# Recognising a mixed polar and nonpolar surface with a nanobody

A surface that mixes nonpolar side chains with charged groups and exposed backbone poses a problem of balance. Covering hydrocarbon is generally favorable, but polar groups that lose their water need new partners. The target here, a sequence from the transcription-repair coupling factor of Pseudomonadota that may represent a single domain, presented such a surface, built mostly from loops. All structures and binding effects described below were computed, and only experiments could confirm them.

Target sequence: MSHTLLTTEELSAKIKYDARTIREQLKDAVLLEGVHYIRPFGRRKILYVWEIIERDLFGQGTVAIPMANGGVCHG

Starting nanobody (VHH): QLQLVESGGGLVQAGGSLRLSCTASGSTLVMGWFRQGPGKEREFVAYIDSNGRYIYYADSVKGRFTISRDNAKNTLYLQMNSLKSEDTAVYYCAAEYFDYHRLPRVWGKGTRVTVSS

Co-folded model of the target and the binder:
């Protein structure tokens, strides 16, 4: 499986949540360390794994993401 | 389990250069180098992500060391220039990769670098 690593800002552009919402509302609620994101070697940088997020949030095994206006992402 | 094999260590004069290699047995998300000098704790040197987009160096090696990778060969490199006696250490290759619902970290056995004055 090919993996594309994204910063929080790059993920923000792809899913249309701002970076603060991703950090404060999605990270560790629906986007889990070791599944959807990594901290390389335990250091402070967070890198999201796009293909896993796409699969889990937009695939048949759907996880709903709150939209900024109370909506959910298509999945 | 993913296997990592380092090579390229040796004895080199201060001011000299050395290139370390590390071959992985499969795909990784990130690879990096750590080192452990005599009587010291293992310390971070550098890491690079699978696409080469996110590269980070410890302050002590910036401008002297260059990390890179060749994904066709699953090989990580560390080009070490302007070597100092303080760079003497065992250098360890490390990787983080997906292994069915987990993100394990694995280490190579290390390659020794000795910088003589």
């Amino acid at each position: 499986m090919s993996h594309t690593l994204l910063t929080t800002e790059e993920l923000s552009a792809k899913i249309k949540y701002d970076a603060r919402t991703i950090r404060e509302q999605l990270k560790d609620a629906v986007l889990l360390e070791g599944v959807h994101y990594i901290r390389p070697f335990g250091r402070r940088k967070i890198l999201y794994v796009w293909e896993i997020i796409e699969r889990d949030l937009f695939g048949q095994g759907t996880v709903a993401i709150p939209m900024a206006n109370g909506g959910v992402c298509h999945g | 389990q993913l296997q990592l094999v380092e090579s390229g260590g040796g004895l080199v004069q201060a001011g000299g250069s050395l290139r370390l290699s590390c071959t992985a047995s499969g795909s990784t998300l990130v690879m990096g180098w750590f080192r452990q000098g005599p009587g010291k704790e293992r310390e971070f040197v550098a890491y690079i992500d699978s696409n080469g987009r996110y590269i980070y160096y410890a302050d002590s090696v910036k401008g002297r060391f260059t990390i890179s990778r060749d994904n066709a060969k699953n090989t990580l490199y560390l080009q070490m220039n302007s070597l100092k006696s303080e760079d003497t250490a065992v250098y360890y290759c490390a990787a983080e990769y997906f292994d069915y619902h987990r993100l394990p970290r694995v280490w190579g056995k290390g390659t020794r670098v000795t910088v003589s004055s």

Residues are numbered sequentially along each chain, without an antibody numbering scheme. Target residues are identified as such, and all others belong to the binder. Each mutant was made from the best design so far and compared with it.

## The target's Phe41 loop and N-terminal segment

The mutant combining Asp99→Glu and Arg105→Glu ranked worse than the starting design. Neither acid at position 99 made a lasting target contact. Glu105 still lay against target Phe41 but lacked arginine's hydrogen bond to its backbone, and Asp49 lost contact with target Leu5. A carboxylate cannot replace arginine as a hydrogen-bond donor, which may have contributed.

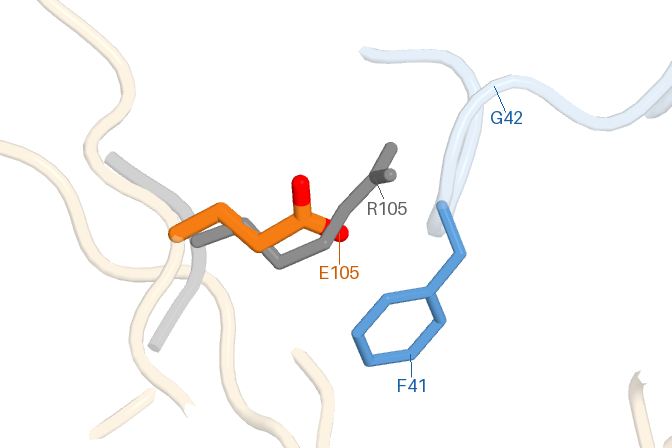
Arg105→Glu beside target Phe41 and Gly42, with the old side chain gray, the new one orange and target residues blue. Dashes in these pictures mark polar contacts in a single prediction; a bond that most other predictions lack is treated as absent in the text.

With Arg53→His and Arg105→Phe, the modelled interface deteriorated. Arg53 had formed a salt bridge with target Glu10 and a hydrogen bond to the backbone of target Leu5, while Arg105 had bonded to the backbone of target Phe41. The mutant could not be placed reliably, so loss of these bonds was only a possible explanation.

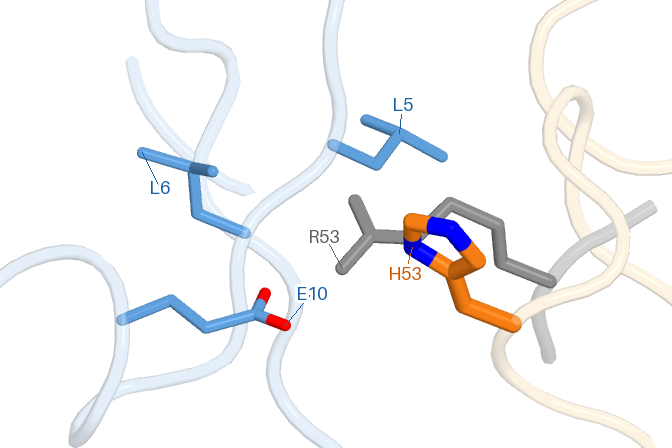
Arg53→His with target Leu5, Leu6 and Glu10.

Tyr54→Phe together with Asp99→Glu was predicted to strengthen binding, and both mutations were carried forward. Position 54 gave up its hydrogen bond to target Glu10, stayed against target Thr7 and Leu47, and reached target Lys45. Leu29 and Tyr56 lost their respective contacts with target Ile38 and Lys45. Since Glu99 had no stable partner, the ring seemed the likelier cause: its hydroxyl may have cost more to desolvate than the hydrogen bond repaid.

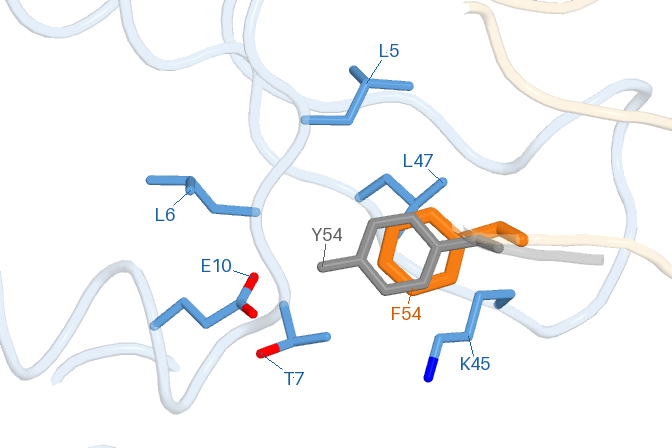
Tyr54→Phe among target Leu5, Leu6, Thr7, Glu10, Lys45 and Leu47.

Gly32→Ala ranked worse than this new best design. Glycine had only grazed target Phe41, whereas alanine pressed against it, and the lost contacts of Leu29 and Tyr56 returned. That added contact brought no benefit suggested that even a methyl group crowded the target's ring.

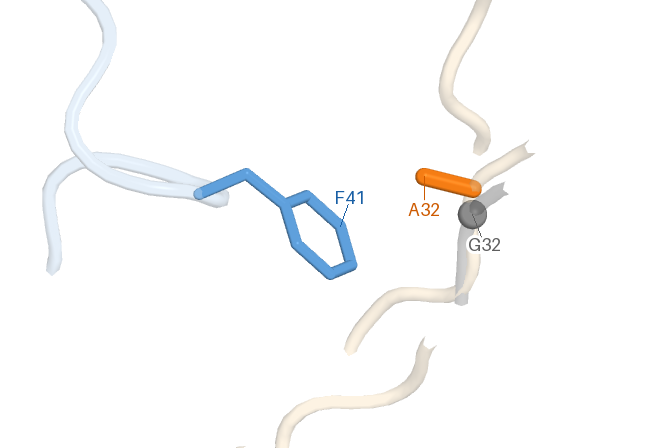
Gly32→Ala next to target Phe41.

Gly32→Tyr was expected to give a far weaker binder. No reliable arrangement of the complex emerged, but the result fitted the same inference: glycine left room for target Phe41, and a bulky ring would obstruct it more than a methyl group.

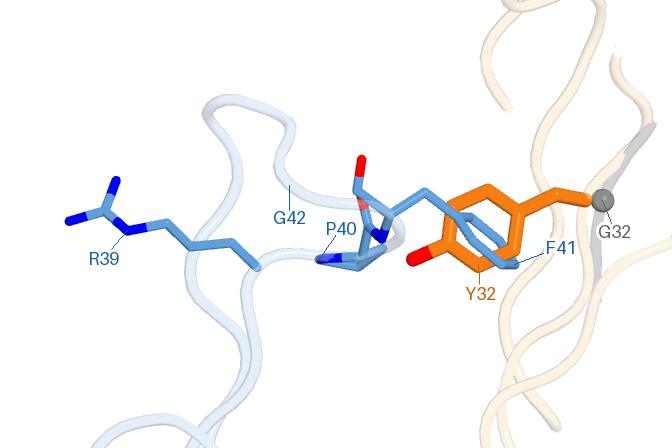
Gly32→Tyr laid onto the earlier design's pose, with target Arg39, Pro40, Phe41 and Gly42.

## The binder's loops at the rim

Ser27→Phe with His101→Arg was predicted to weaken binding. Ser27 had no persistent contact, and phenylalanine merely brushed target His3. Position 101 exchanged packing against target Arg55 for a salt bridge with target Asp56. Exposed salt bridges often yield little because water competes for both charges, though either mutation could have caused the decline.

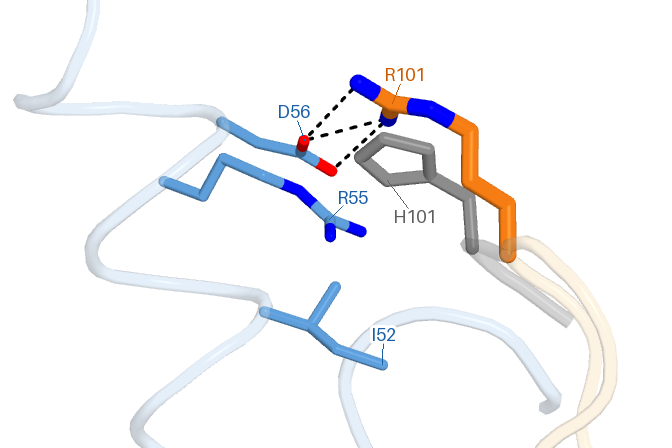
His101→Arg with target Ile52, Arg55 and Asp56.

Arg102→Asn left the ranking essentially unchanged and was not kept. Both side chains only skimmed target Gly34, suggesting that arginine's charge and length mattered little here.

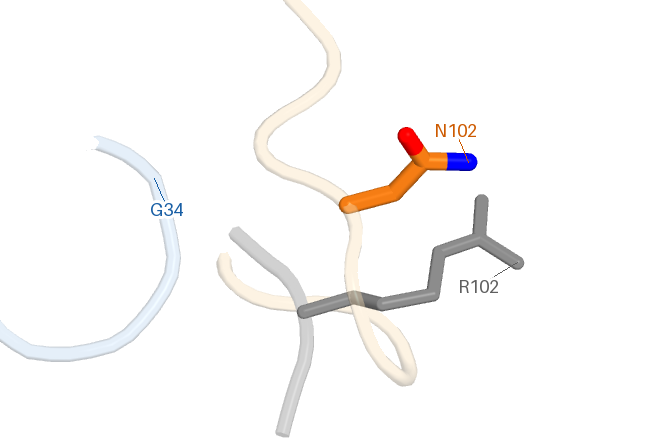
Arg102→Asn near target Gly34.

The mutant carrying Ser27→Tyr and Arg105→Glu ranked worse. Tyr27 gained a hydrogen bond to target His3, Leu29 regained target Ile38, and Glu105 rested against target Phe41 as arginine had. The contacts did not explain the decline, although glutamate at 105 had now appeared in two poorer mutants.

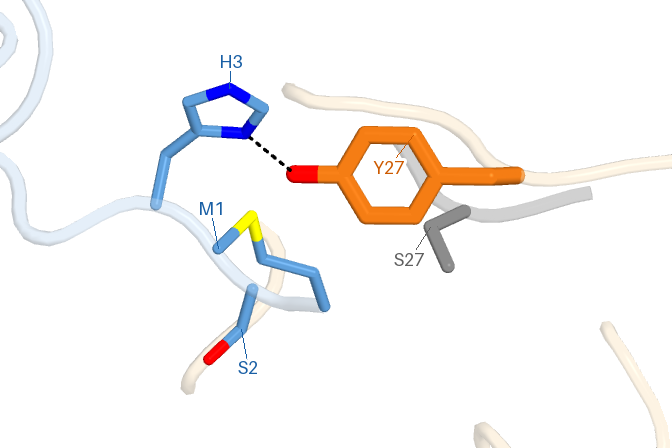
Ser27→Tyr beside target Met1, Ser2 and His3.

## The framework face and its neighboring loops

The modelled interface deteriorated with Val30→Phe and Arg105→Ile. Valine had touched target Ile38, Pro40 and Phe41; phenylalanine lost the first and extended to target Leu5 and Leu47. Ile105 preserved the contact with target Phe41. The larger residue at 30 may have fitted less well, but the two effects could not be separated.

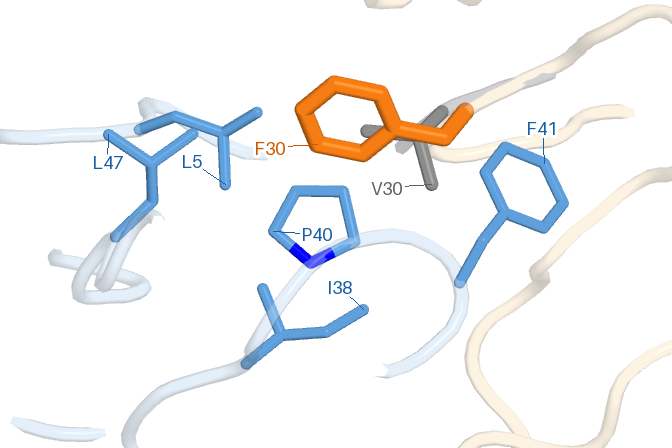
Val30→Phe among target Leu5, Ile38, Pro40, Phe41 and Leu47.

Tyr47→Asn combined with Ala95→Ile ranked far worse. Tyrosine had spanned target Pro40, Phe41 and Arg43, of which asparagine reached only Phe41, and Glu96 also lost target Pro40. Position 95 remained marginal to target Phe41. Leu29, Tyr56 and Phe98 gained contacts, but these apparently could not offset the missing aromatic surface, the added bulk at 95, or both.

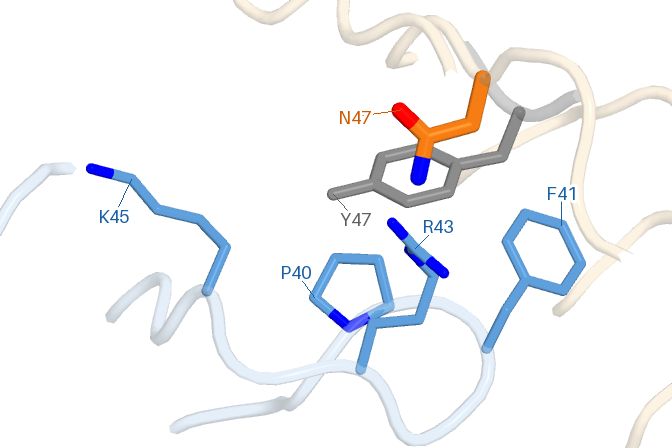
Tyr47→Asn with target Pro40, Phe41, Arg43 and Lys45.

The mutant with Ser50→Gly and Arg102→Leu was expected to be a stronger binder and became the best design so far. Serine had lightly touched target His3, and arginine target Gly34; neither replacement made a lasting contact, while Leu29 recovered target Ile38. The benefit may have been indirect, perhaps through loop shape, and could not be assigned to either mutation.

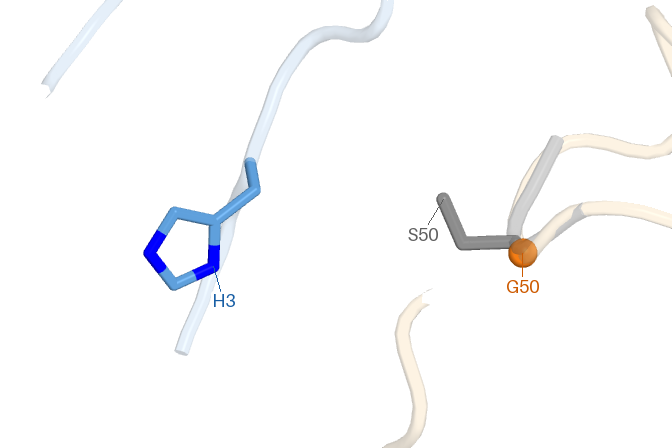
Ser50→Gly near target His3.

## Across the target's Leu5, Glu10 and Pro40

Val30→Ile with Phe54→Tyr was predicted to weaken binding greatly. Isoleucine added target Leu5 and Ile38 to valine's contacts with target Pro40 and Phe41. Tyr54 kept the ring against target Leu5, Thr7 and Leu47 and restored the hydrogen bond to target Glu10. These gains did not explain the result, though a costly hydroxyl would fit the earlier outcome at 54.

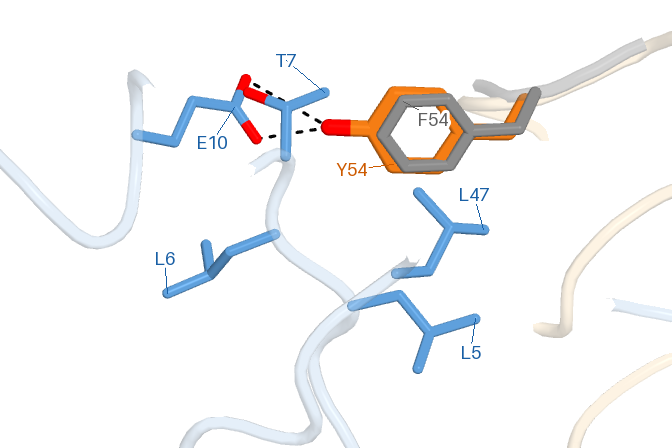
Phe54→Tyr among target Leu5, Leu6, Thr7, Glu10 and Leu47.

Met31→Phe and Arg53→His together ranked far worse. Position 31 stayed at the fringe of target Phe41, and Phe54 gained target Leu6. His53 made a hydrogen bond to target Glu10 in place of the salt bridge and lost the backbone of target Leu5. Shorter and usually neutral, histidine probably could not fill both of arginine's roles, though Phe31 may also have disturbed the binder.

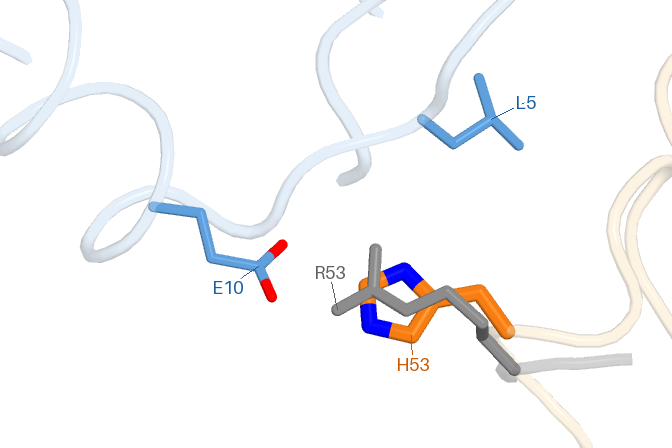
Arg53→His with target Leu5 and Glu10.

When Phe54→Tyr was paired with Arg105→Glu, the modelled interface deteriorated sharply. The hydroxyl again bonded to target Glu10, and both positions retained their packing partners. Tyr54 had now accompanied two large declines with different companion mutations, which implicated it without isolating it.

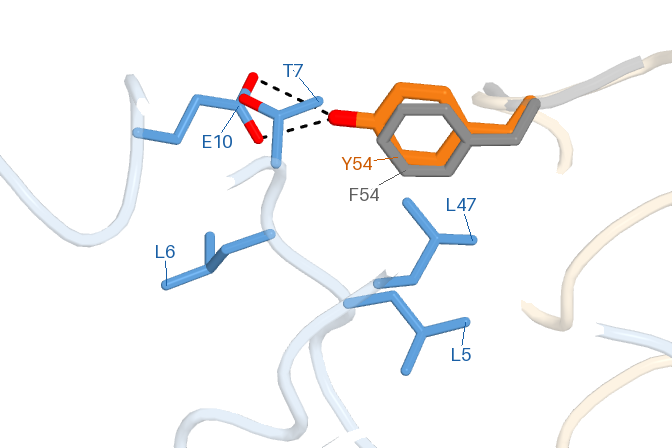
Phe54→Tyr shown with target Leu5, Leu6, Thr7, Glu10 and Leu47.

A far weaker binder was expected from Asp49→Tyr with Arg105→Ser. Tyr49 kept the contact with target Leu5 and added hydrogen bonds to the backbone of target His3 and Leu5. However, Ser105 no longer reached target Phe41, and Leu29 lost target Ile38. Uncovering these nonpolar residues may have outweighed the new bonds.

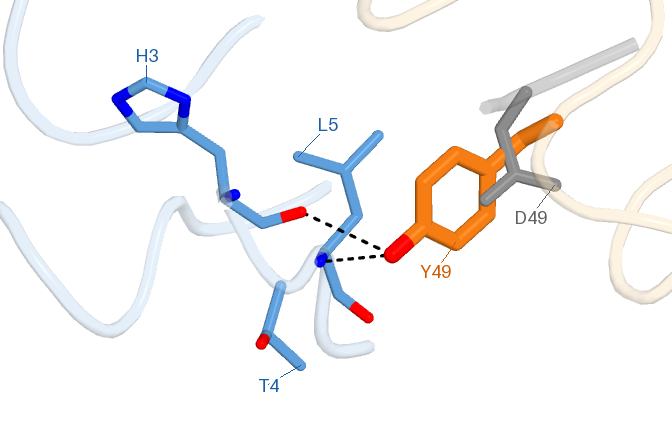
Asp49→Tyr beside target His3, Thr4 and Leu5.

The mutant bearing Tyr47→Trp and Ala94→Tyr ranked far worse. Both original residues had lain against target Phe41, and Tyr47 also against target Pro40 and Arg43. Enlarging both plausibly overfilled the space for this loop, but the modelled placement was too uncertain to show it.

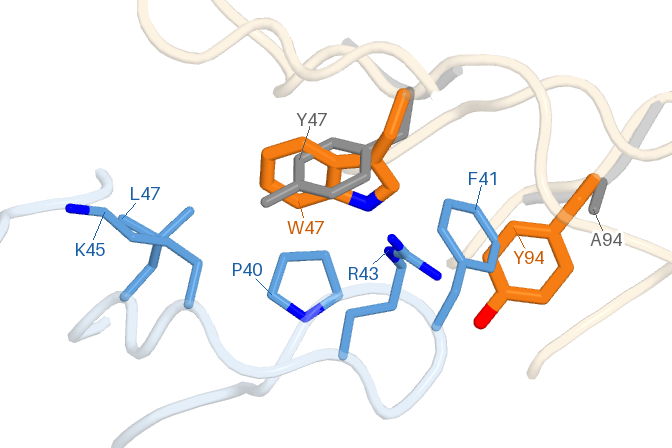
Tyr47→Trp and Ala94→Tyr laid onto the earlier design's pose, with target Pro40, Phe41, Arg43, Lys45 and Leu47.

## Along the target loop from Gly34 to Phe41

Pro104→Gln improved the modelled interface and was carried forward. Neither residue held a contact with the target, but neighboring Leu103 gained a backbone-to-backbone hydrogen bond with target Gly34, and Phe98 reached target Val35. Proline restricts backbone geometry, so its removal probably let the loop settle closer.

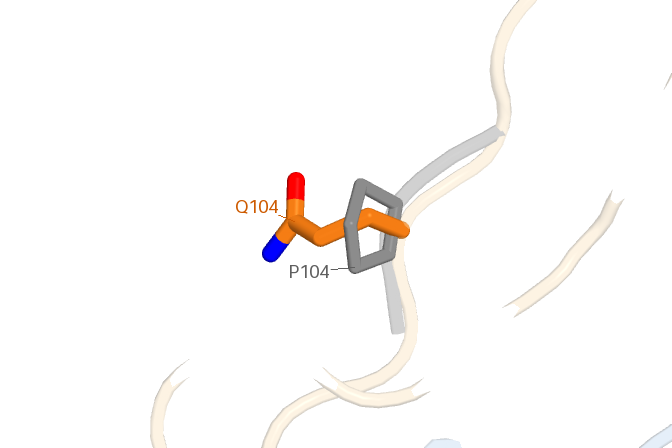
Pro104→Gln, with no target residue near enough to be drawn.

Val30→Ile with Arg105→Leu ranked about level with the best design so far and was not adopted. Ile30 added target Ile38, Leu29 gained target Leu5, and Leu105 took over arginine's contact with target Phe41. Unless opposing effects cancelled, both mutations were tolerated, which further suggested that Tyr54 had been the liability when paired with Ile30.

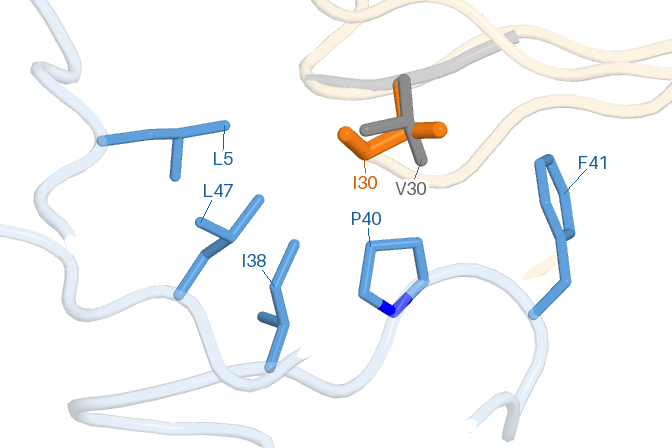
Val30→Ile among target Leu5, Ile38, Pro40, Phe41 and Leu47.

## The interface as a whole

The best design overall carried Ser50→Gly, Tyr54→Phe, Asp99→Glu, Arg102→Leu and Pro104→Gln. It ranked far better than the starting nanobody, and its interface was predicted with confidence.

Final sequence: QLQLVESGGGLVQAGGSLRLSCTASGSTLVMGWFRQGPGKEREFVAYIDGNGRFIYYADSVKGRFTISRDNAKNTLYLQMNSLKSEDTAVYYCAAEYFEYHLLQRVWGKGTRVTVSS

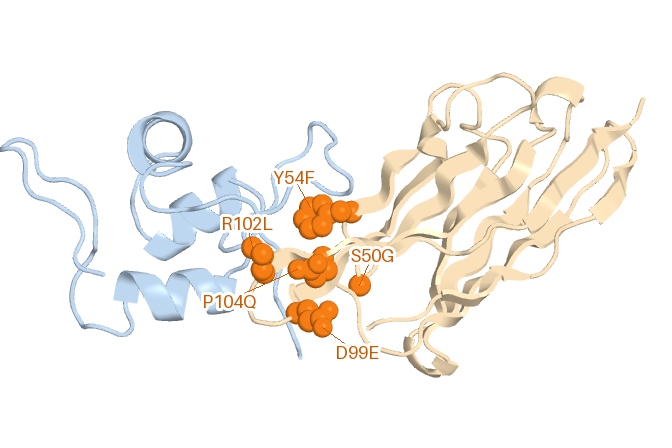
The final complex, with the target pale blue, the binder pale orange and side chains that differ from the start as orange spheres.

The predictions favored a close but uncrowded enclosure for target Phe41, formed by Val30, Phe34, Tyr47, Ala94, Glu96 and Arg105, with Glu96 bonding to its backbone and Gly32 leaving room. Position 47 appeared to need its aromatic ring and position 30 a modest branched side chain, while leucine seemed acceptable at 105.

Near the target's N-terminus, they favored Arg53, linking target Glu10 and the target Leu5 backbone, and a plain phenyl ring at 54 against target Leu5, Thr7 and Leu47. Nonpolar Leu29, Phe98 and Leu103 covered the patch around target Val35 and Ile38, helped by glutamine in place of proline at 104.

The clearest change to avoid was added bulk at 32. Paired mutations also argued against enlarging 47 and 94 together, histidine at 53, tyrosine at 54, and glutamate or serine at 105. An extra hydrogen bond or contact was, by itself, a poor guide to stronger predicted binding.